Student: How does an antibody grip a site that mixes oily side chains with a helix rich in carboxylates, which are costly to pull out of water? The target is a DinI family protein from Photobacterium, and the binder is an antibody Fv.

Target: MRIELMLNKLNLSDVHFSKIDDEFNRRVLMNWPDANIRVRLGGGNNLTVLGGFADDKERVETLLQDMFDEADDWLYNDHDMY

Starting design: VH: QVQLQESGPGLVKPSETLSLTCTVSGFLVFLANKHWVRQAPGKGLEWLGVIDMFGKTNYNTPFTSRLTISVDTSKNQFSLKLSSVTAADTAVYYCARDTSSTFLHWGQGTLVTVSS VL: EIVLTQSPDFQSVTPKEKVTITCRASQSNHKKLHWYQQKPDQSPKLLIKHADELQSGIPSRFSGSGSGTDFTLTINSLEAEDAATYYCQQSSKYPLTFGQGTKLEIK

Structure prediction before any mutation:
Amino acid sequence: MRIELMLNKLNLSDVHFSKIDDEFNRRVLMNWPDANIRVRLGGGNNLTVLGGFADDKERVETLLQDMFDEADDWLYNDHDMY
Amino acid sequence: QVQLQESGPGLVKPSETLSLTCTVSGFLVFLANKHWVRQAPGKGLEWLGVIDMFGKTNYNTPFTSRLTISVDTSKNQFSLKLSSVTAADTAVYYCARDTSSTFLHWGQGTLVTVSS
Amino acid sequence: EIVLTQSPDFQSVTPKEKVTITCRASQSNHKKLHWYQQKPDQSPKLLIKHADELQSGIPSRFSGSGSGTDFTLTINSLEAEDAATYYCQQSSKYPLTFGQGTKLEIK
């Protein structure tokens, strides 16, 4: 299964991007250990899921929602974000 | 520290469009689930809708034809527009962010009165 | 739509007493039920998340229980500052919904 996550580059620091890349990889590989994962910057937010079962995109979307629901634990623990 | 603050006109005429902006700090608006909730004077809380990180919206049933929630990533803001307002739309309007599927962080609220 | 019905609507209570507020859901929401406190002219404040998890910074006299359709908020040894309106809210299904509220007053 190949998963590509594009994130809006506007207002996204290199530190935040690195944390998102690490956390998304960690969570995806817990559920799909053989997944190929690419996180990249672009003009907006987009998720692509190729190869796998029909509802895998929905499952990855749910994983992303949970991940960002918990962002204060892993993304915003930098004092520079206050 | 996460902060949300509503802004916009406190008085709106009937049949016009109510327009509010939520300015946020301490999180990236485009990565969060962003909600609007209102409370008519002396009444309970009413969820209006949400916009997610992909721009997908879900609106409470009574508002599906009148409500628009949008995001301005460059300003770290999100907005509410409610068209064709009546006196029944008089309320305190809150913006809120999802945290662990809850509303941990709320704006302070802004009263909008619909009156001639 | 999941309708949340709180009981009682109003309660006048003496300090140091135990207070129990119930929330009944029209459909199962598992543990996706949350409790908020709202004082006059203030934003709602999260007390309990996921039916029984105490939010950080909330006094331990507050607790929650339940799963499915029947949920309870308990205030053990009420204090004067606990006079407020309390709301339950479900997050299992859109539209998100709140209970009608329970107002607690101090005798």

Tutor: Every structure here is computed, and each effect on binding reflects how a structure prediction model judges the interface, with nothing measured. H: and L: mark the antibody's heavy and light chains, target residues have no prefix, and numbering is sequential along each chain.

Student: What does H:Phe54→Pro do in CDR-H2?

Tutor: It ranks far worse than the start. The phenylalanine lies against Asn45, Asn46, Leu47 and Leu64, whereas the mutant cannot be placed reliably. Proline removes the aromatic ring and constrains the backbone, and either could matter.

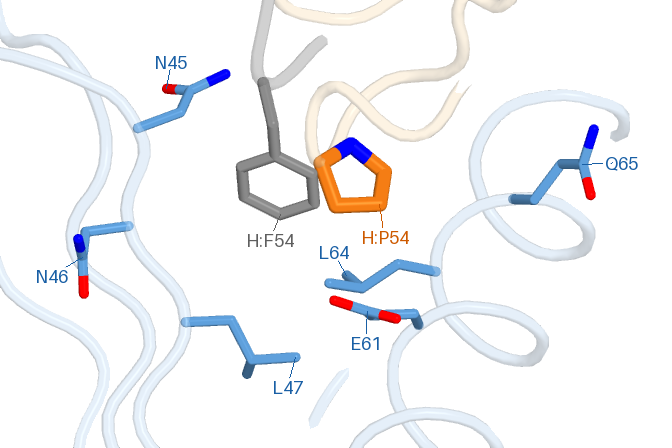
H:Phe54→Pro near Asn45, Leu47 and Leu64, with the old side chain gray, the new one orange and target residues blue. In every panel, a dashed line is a polar contact in that particular model; the text counts only contacts that most of the models share.

Student: And H:Arg97→Tyr, in CDR-H3?

Tutor: That mutant is predicted to bind far more weakly. Arginine forms a salt bridge with Asp72, which neutral tyrosine cannot reproduce, and no dependable binding arrangement emerges. The start remains the running best.

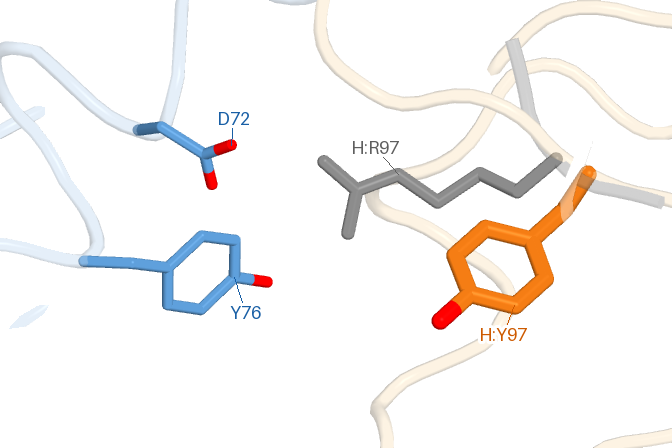
H:Arg97→Tyr with Asp72 and Tyr76.

Student: How about H:Leu28→Ile, in CDR-H1?

Tutor: It ranks better and becomes the running best. Like leucine, isoleucine touches His16 and hydrogen bonds through its backbone to Tyr76, but it also rests against that tyrosine. H:Phe30 gains packing against Asn45 too. Branching closer to the backbone seems to fit this surface.

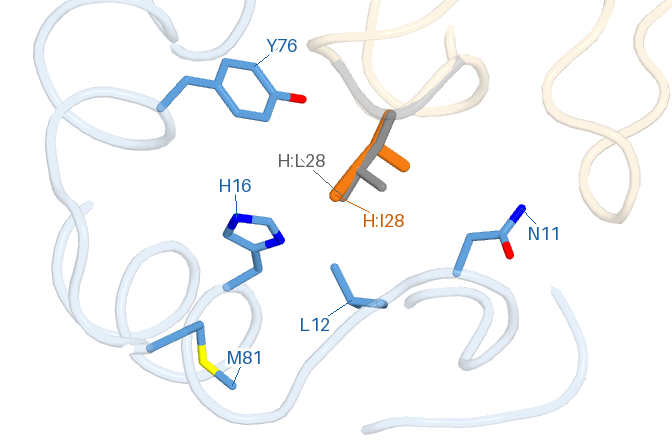
H:Leu28→Ile with Leu12, His16 and Tyr76.

Student: What happens with H:Ser101→Gly, in CDR-H3?

Tutor: The swap is predicted to be harmful. Serine hydrogen bonds to Asp69 through its side chain and backbone, while glycine holds no lasting contact. Bonds from H:Asp52 to Gln65 and H:Ser100 to Asp69 also vanish, perhaps because the loop becomes more flexible.

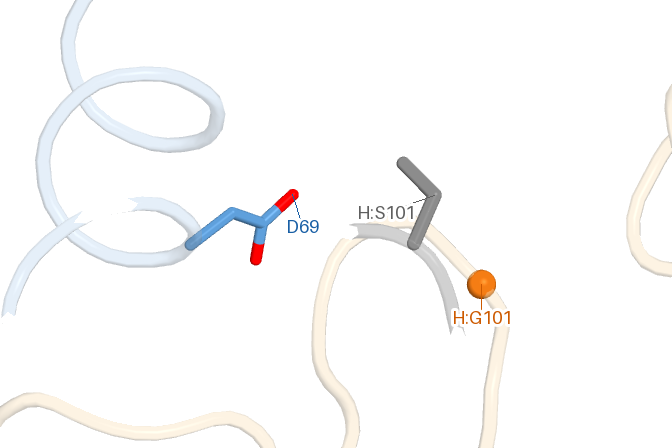
H:Ser101→Gly beside Asp69.

Student: And H:Asp98→Met, in the same loop?

Tutor: It ranks worse. The aspartate sits near the similarly charged Asp69, and methionine replaces that apparent repulsion with packing. H:Asn33 gains hydrogen bonds to Gln65 and Asp69, and H:Phe54 reaches Glu61, but H:Ser101 loses its bonds to Asp69. These mixed changes do not clearly explain the result.

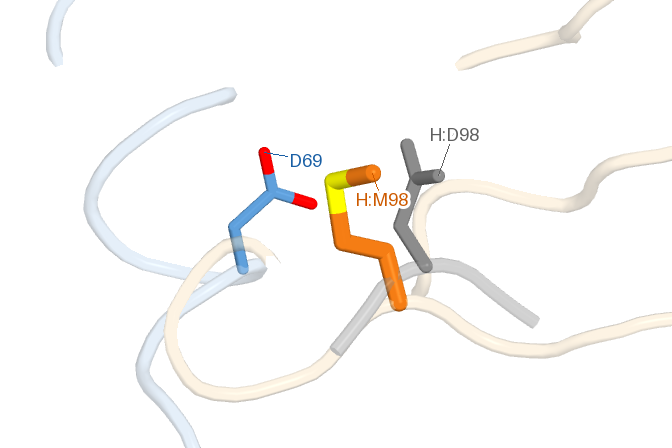
H:Asp98→Met beside Asp69.

Student: What about H:Leu31→Val, in CDR-H1?

Tutor: Predicted binding is much weaker. Both residues touch Phe68, but hydrogen bonds from H:Asp52 to Gln65 and H:Ser101 to Asp69 disappear. The shorter valine may keep its contact only by disturbing the fit elsewhere.

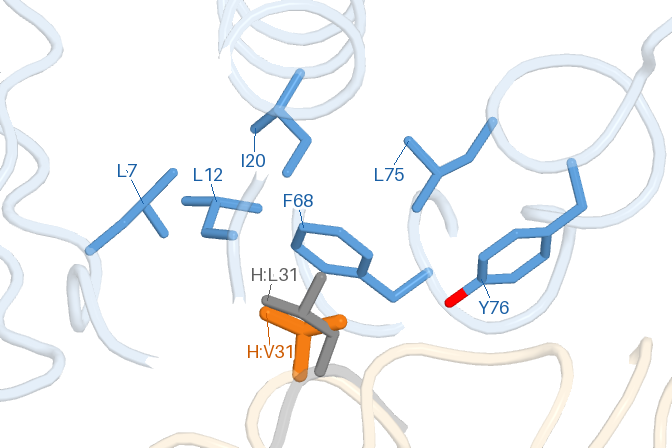
H:Leu31→Val among Leu7, Ile20, Phe68 and Leu75.

Student: How does H:Asn33→Thr fare, further along that loop?

Tutor: It is predicted to be helpful and joins H:Ile28 in the running best. Asparagine only grazes Gln65, whereas threonine hydrogen bonds to Asp69. H:Asp98 also settles against Asp69, although H:Ser101 loses its bonds there. A compact hydroxyl-bearing residue may be well placed for this carboxylate, and the serine's bonds appear dispensable.

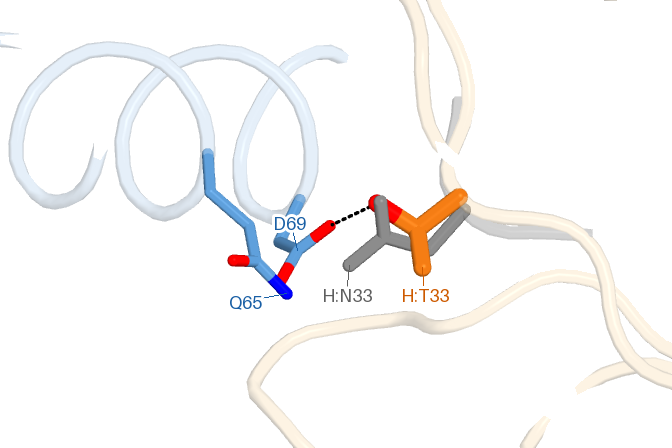
H:Asn33→Thr with Gln65 and Asp69.

Student: What does H:Arg97→Lys do?

Tutor: This mutant ranks worse. Lysine keeps the charge but loses the Asp72 salt bridge and finds no stable partner. H:Asp98 stops packing against Asp69, and H:Ser100 bonds to that residue differently. Arginine's reach and broad guanidinium group probably matter beyond charge alone.

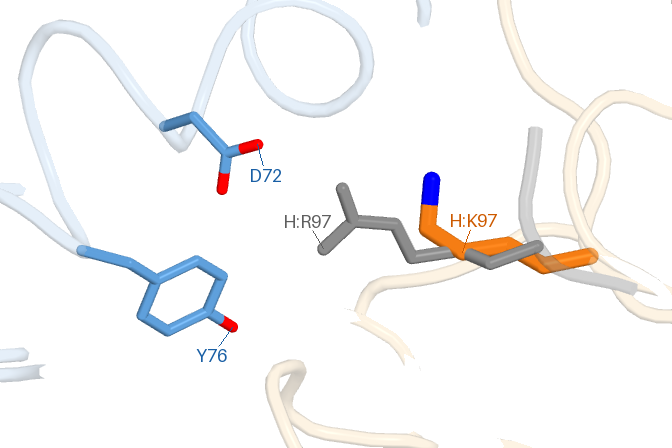
H:Arg97→Lys with Asp72 and Tyr76.

Student: And H:Ser101→Arg?

Tutor: It is predicted to bind more tightly, so the swap is carried forward. In the running best, serine only brushes Asp69. Arginine forms salt bridges with Asp66 and Asp69, bonds through its backbone to Asp69, and both lies along and hydrogen bonds to Gln65. H:Thr33 gains packing against Gln65 as well. A long cation plausibly suits the neighboring acids on this helix.

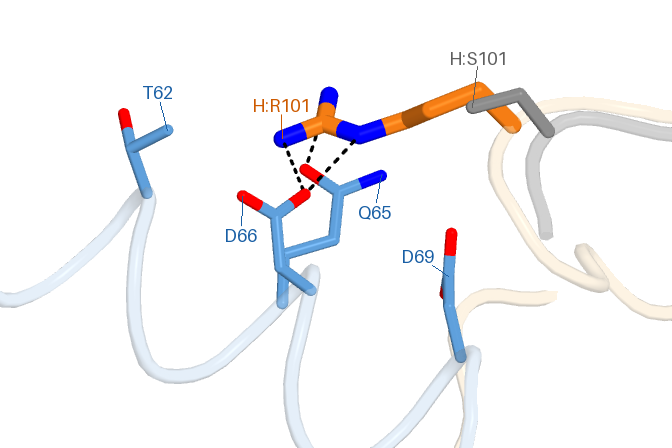
H:Ser101→Arg with Gln65, Asp66 and Asp69.

Student: What comes of H:Gly26→Val, in CDR-H1?

Tutor: It ranks worse. Either residue makes only glancing contact with Tyr76, yet H:Thr33 loses its packing against Gln65 and H:Arg101 its backbone bond to Asp69. Nothing local explains that, though glycine may permit a loop shape that valine resists.

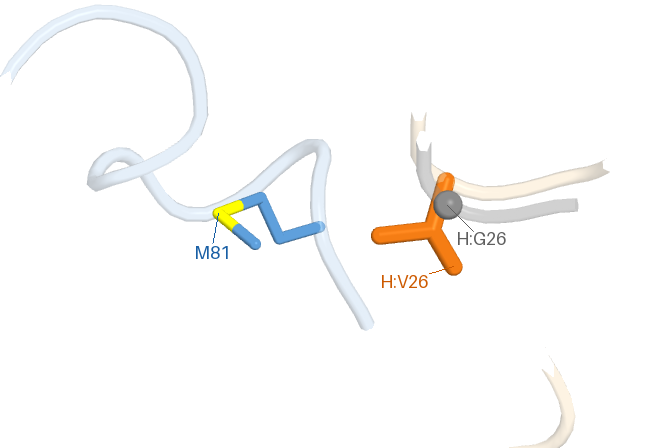
H:Gly26→Val near Met81.

Student: How about H:Phe30→Tyr, also in CDR-H1?

Tutor: The swap is predicted to be harmless, ranking about level, so phenylalanine stays. The ring's packing moves from Asn8 and Asn45 to Asn8 and Leu10, while the backbone bond to Asn45 persists. Tyrosine adds hydrogen bonds to the backbones of Asn8 and Leu10, but H:Arg101 loses its salt bridge with Asp69. Gains and losses may cancel.

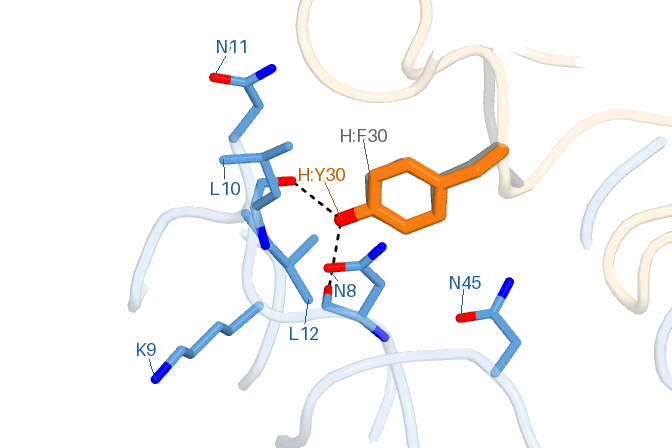
H:Phe30→Tyr with Asn8, Leu10 and Asn45.

Student: And H:Phe54→Ile?

Tutor: It ranks far worse. Phenylalanine here nestles among Leu5, Asn45, Asn46, Leu47 and Leu64, while isoleucine meets only Glu61. H:Thr33 gains a bond to Asp69 and H:Met53 reaches Leu64, without making up the difference. Together with proline, this suggests that the pocket needs a large, flat ring.

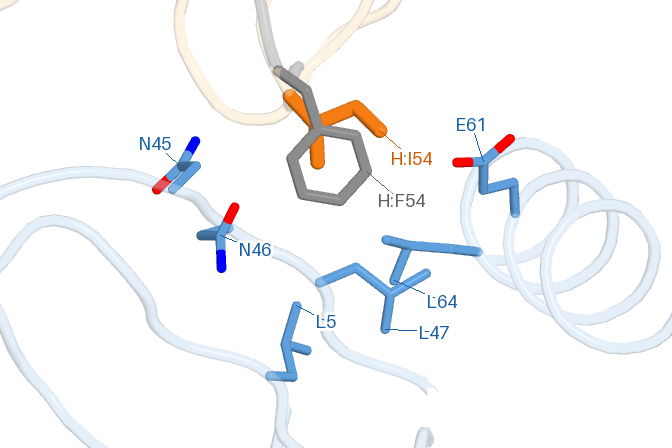
H:Phe54→Ile with Leu5, Leu47, Glu61 and Leu64.

Student: What does H:Leu31→Val do now that H:Thr33 and H:Arg101 are present?

Tutor: Again it is predicted to be very harmful. Contact with Phe68 survives, but H:Thr33 slips off Gln65, H:Phe54 leaves Leu5, and H:Arg101 loses its backbone bond to Asp69. Leucine's length seems important in both backgrounds.

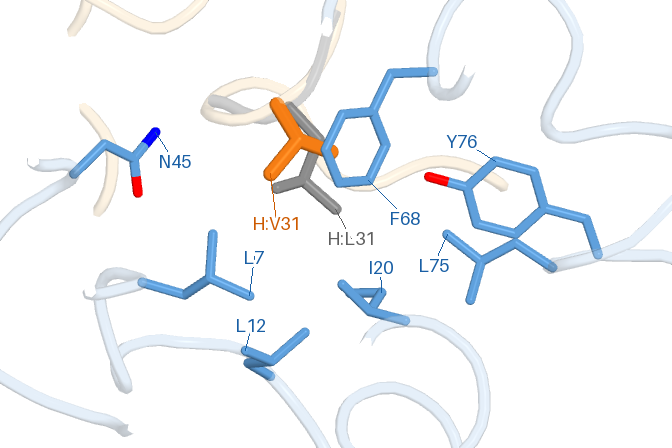
H:Leu31→Val among Leu7, Leu12, Phe68 and Leu75.

Student: What about H:Phe27→Asp, in CDR-H1?

Tutor: The mutant is predicted to bind far more weakly. Phenylalanine leans on Tyr76, whereas aspartate, with the antibody repositioned, touches Asn11, Leu12 and His16 and hydrogen bonds to His16 and the Ser13 backbone. H:Ile28 trades Tyr76 for Ile20 and Leu75, and H:Phe30 leaves Asn8. The aromatic contact probably helps hold this loop in place.

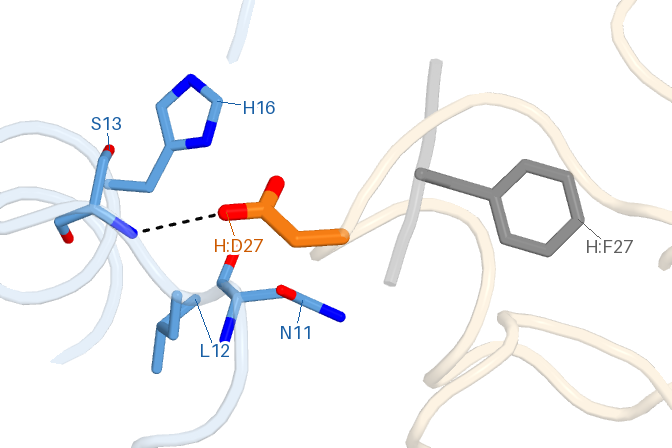
H:Phe27→Asp with Asn11, Leu12, Ser13 and His16, the old binder overlaid on the new pose.

Student: How does H:Ser100→Pro fare, in CDR-H3?

Tutor: It ranks much worse. Serine skims Asp69 and Glu70, and proline presses against them, but H:Thr33 loses its packing against Gln65 and H:Arg101 its backbone bond to Asp69. A rigid residue with no backbone NH may distort the loop facing these acids.

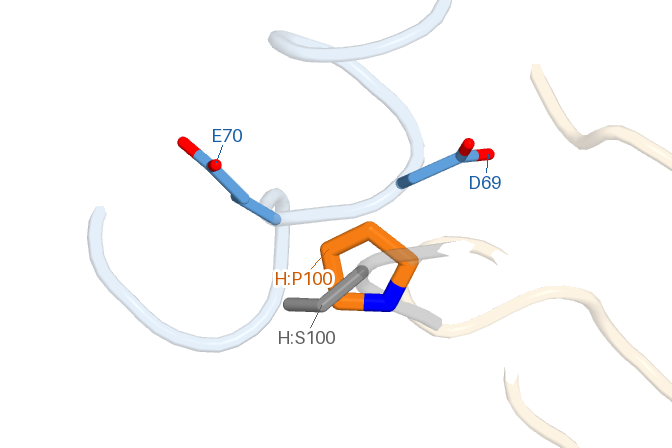
H:Ser100→Pro with Asp69 and Glu70.

Student: And H:Arg97→His?

Tutor: Far weaker binding is predicted. The Asp72 salt bridge goes, histidine finds no consistent contact, and the antibody shifts. H:Thr99 now meets Phe68 and Tyr76, while H:Ile28 loses Tyr76 and H:Phe30 loses Asn8. Short and mostly neutral, histidine apparently cannot stand in for arginine.

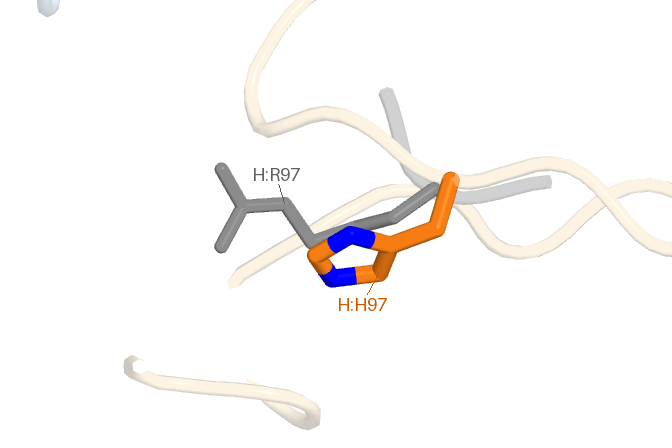
H:Arg97→His, the old binder overlaid on the new pose, with no target residue near enough to draw.

Student: Which design is best overall?

Tutor: The one carrying H:Leu28→Ile + H:Asn33→Thr + H:Ser101→Arg. It ranks far better than the start, and its interface is predicted with confidence.

Final design: VH: QVQLQESGPGLVKPSETLSLTCTVSGFIVFLATKHWVRQAPGKGLEWLGVIDMFGKTNYNTPFTSRLTISVDTSKNQFSLKLSSVTAADTAVYYCARDTSRTFLHWGQGTLVTVSS VL: EIVLTQSPDFQSVTPKEKVTITCRASQSNHKKLHWYQQKPDQSPKLLIKHADELQSGIPSRFSGSGSGTDFTLTINSLEAEDAATYYCQQSSKYPLTFGQGTKLEIK

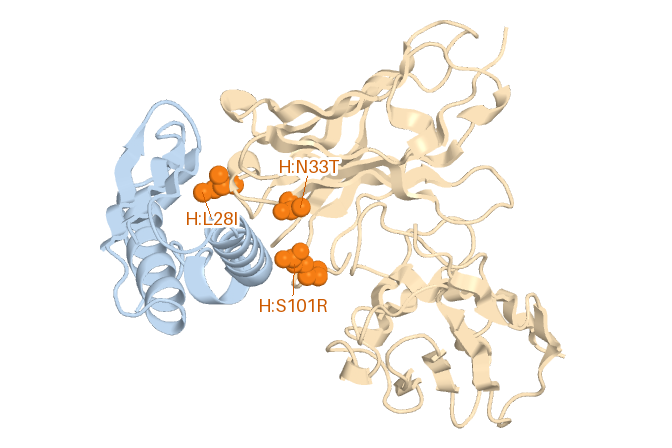
The final complex, with the target pale blue, the binder pale orange and side chains that differ from the start as orange spheres.

Student: So what does this target want from a binder?

Tutor: The predictions favor closely fitted hydrophobic groups alongside arginines, all from the heavy chain. For packing, they favor an aromatic H:Phe54 by Leu47 and Leu64, the full length of H:Leu31 at Phe68, and H:Phe27 with the branched H:Ile28 at Tyr76. Either phenylalanine or tyrosine serves at H:30. Along the acidic helix, they favor H:Arg97 at Asp72, H:Arg101 at Asp66 and Asp69, and a small polar H:Thr33, which ends up against Gln65.

They disfavor shrinking the hydrophobic anchors, replacing H:Arg97 even with lysine, and changing backbone freedom through valine at H:26, proline at H:100 or glycine at H:101. They also prefer H:Asp98 to methionine despite the nearby like charge, so judge each new contact by what the rest of the modelled interface gives up for it.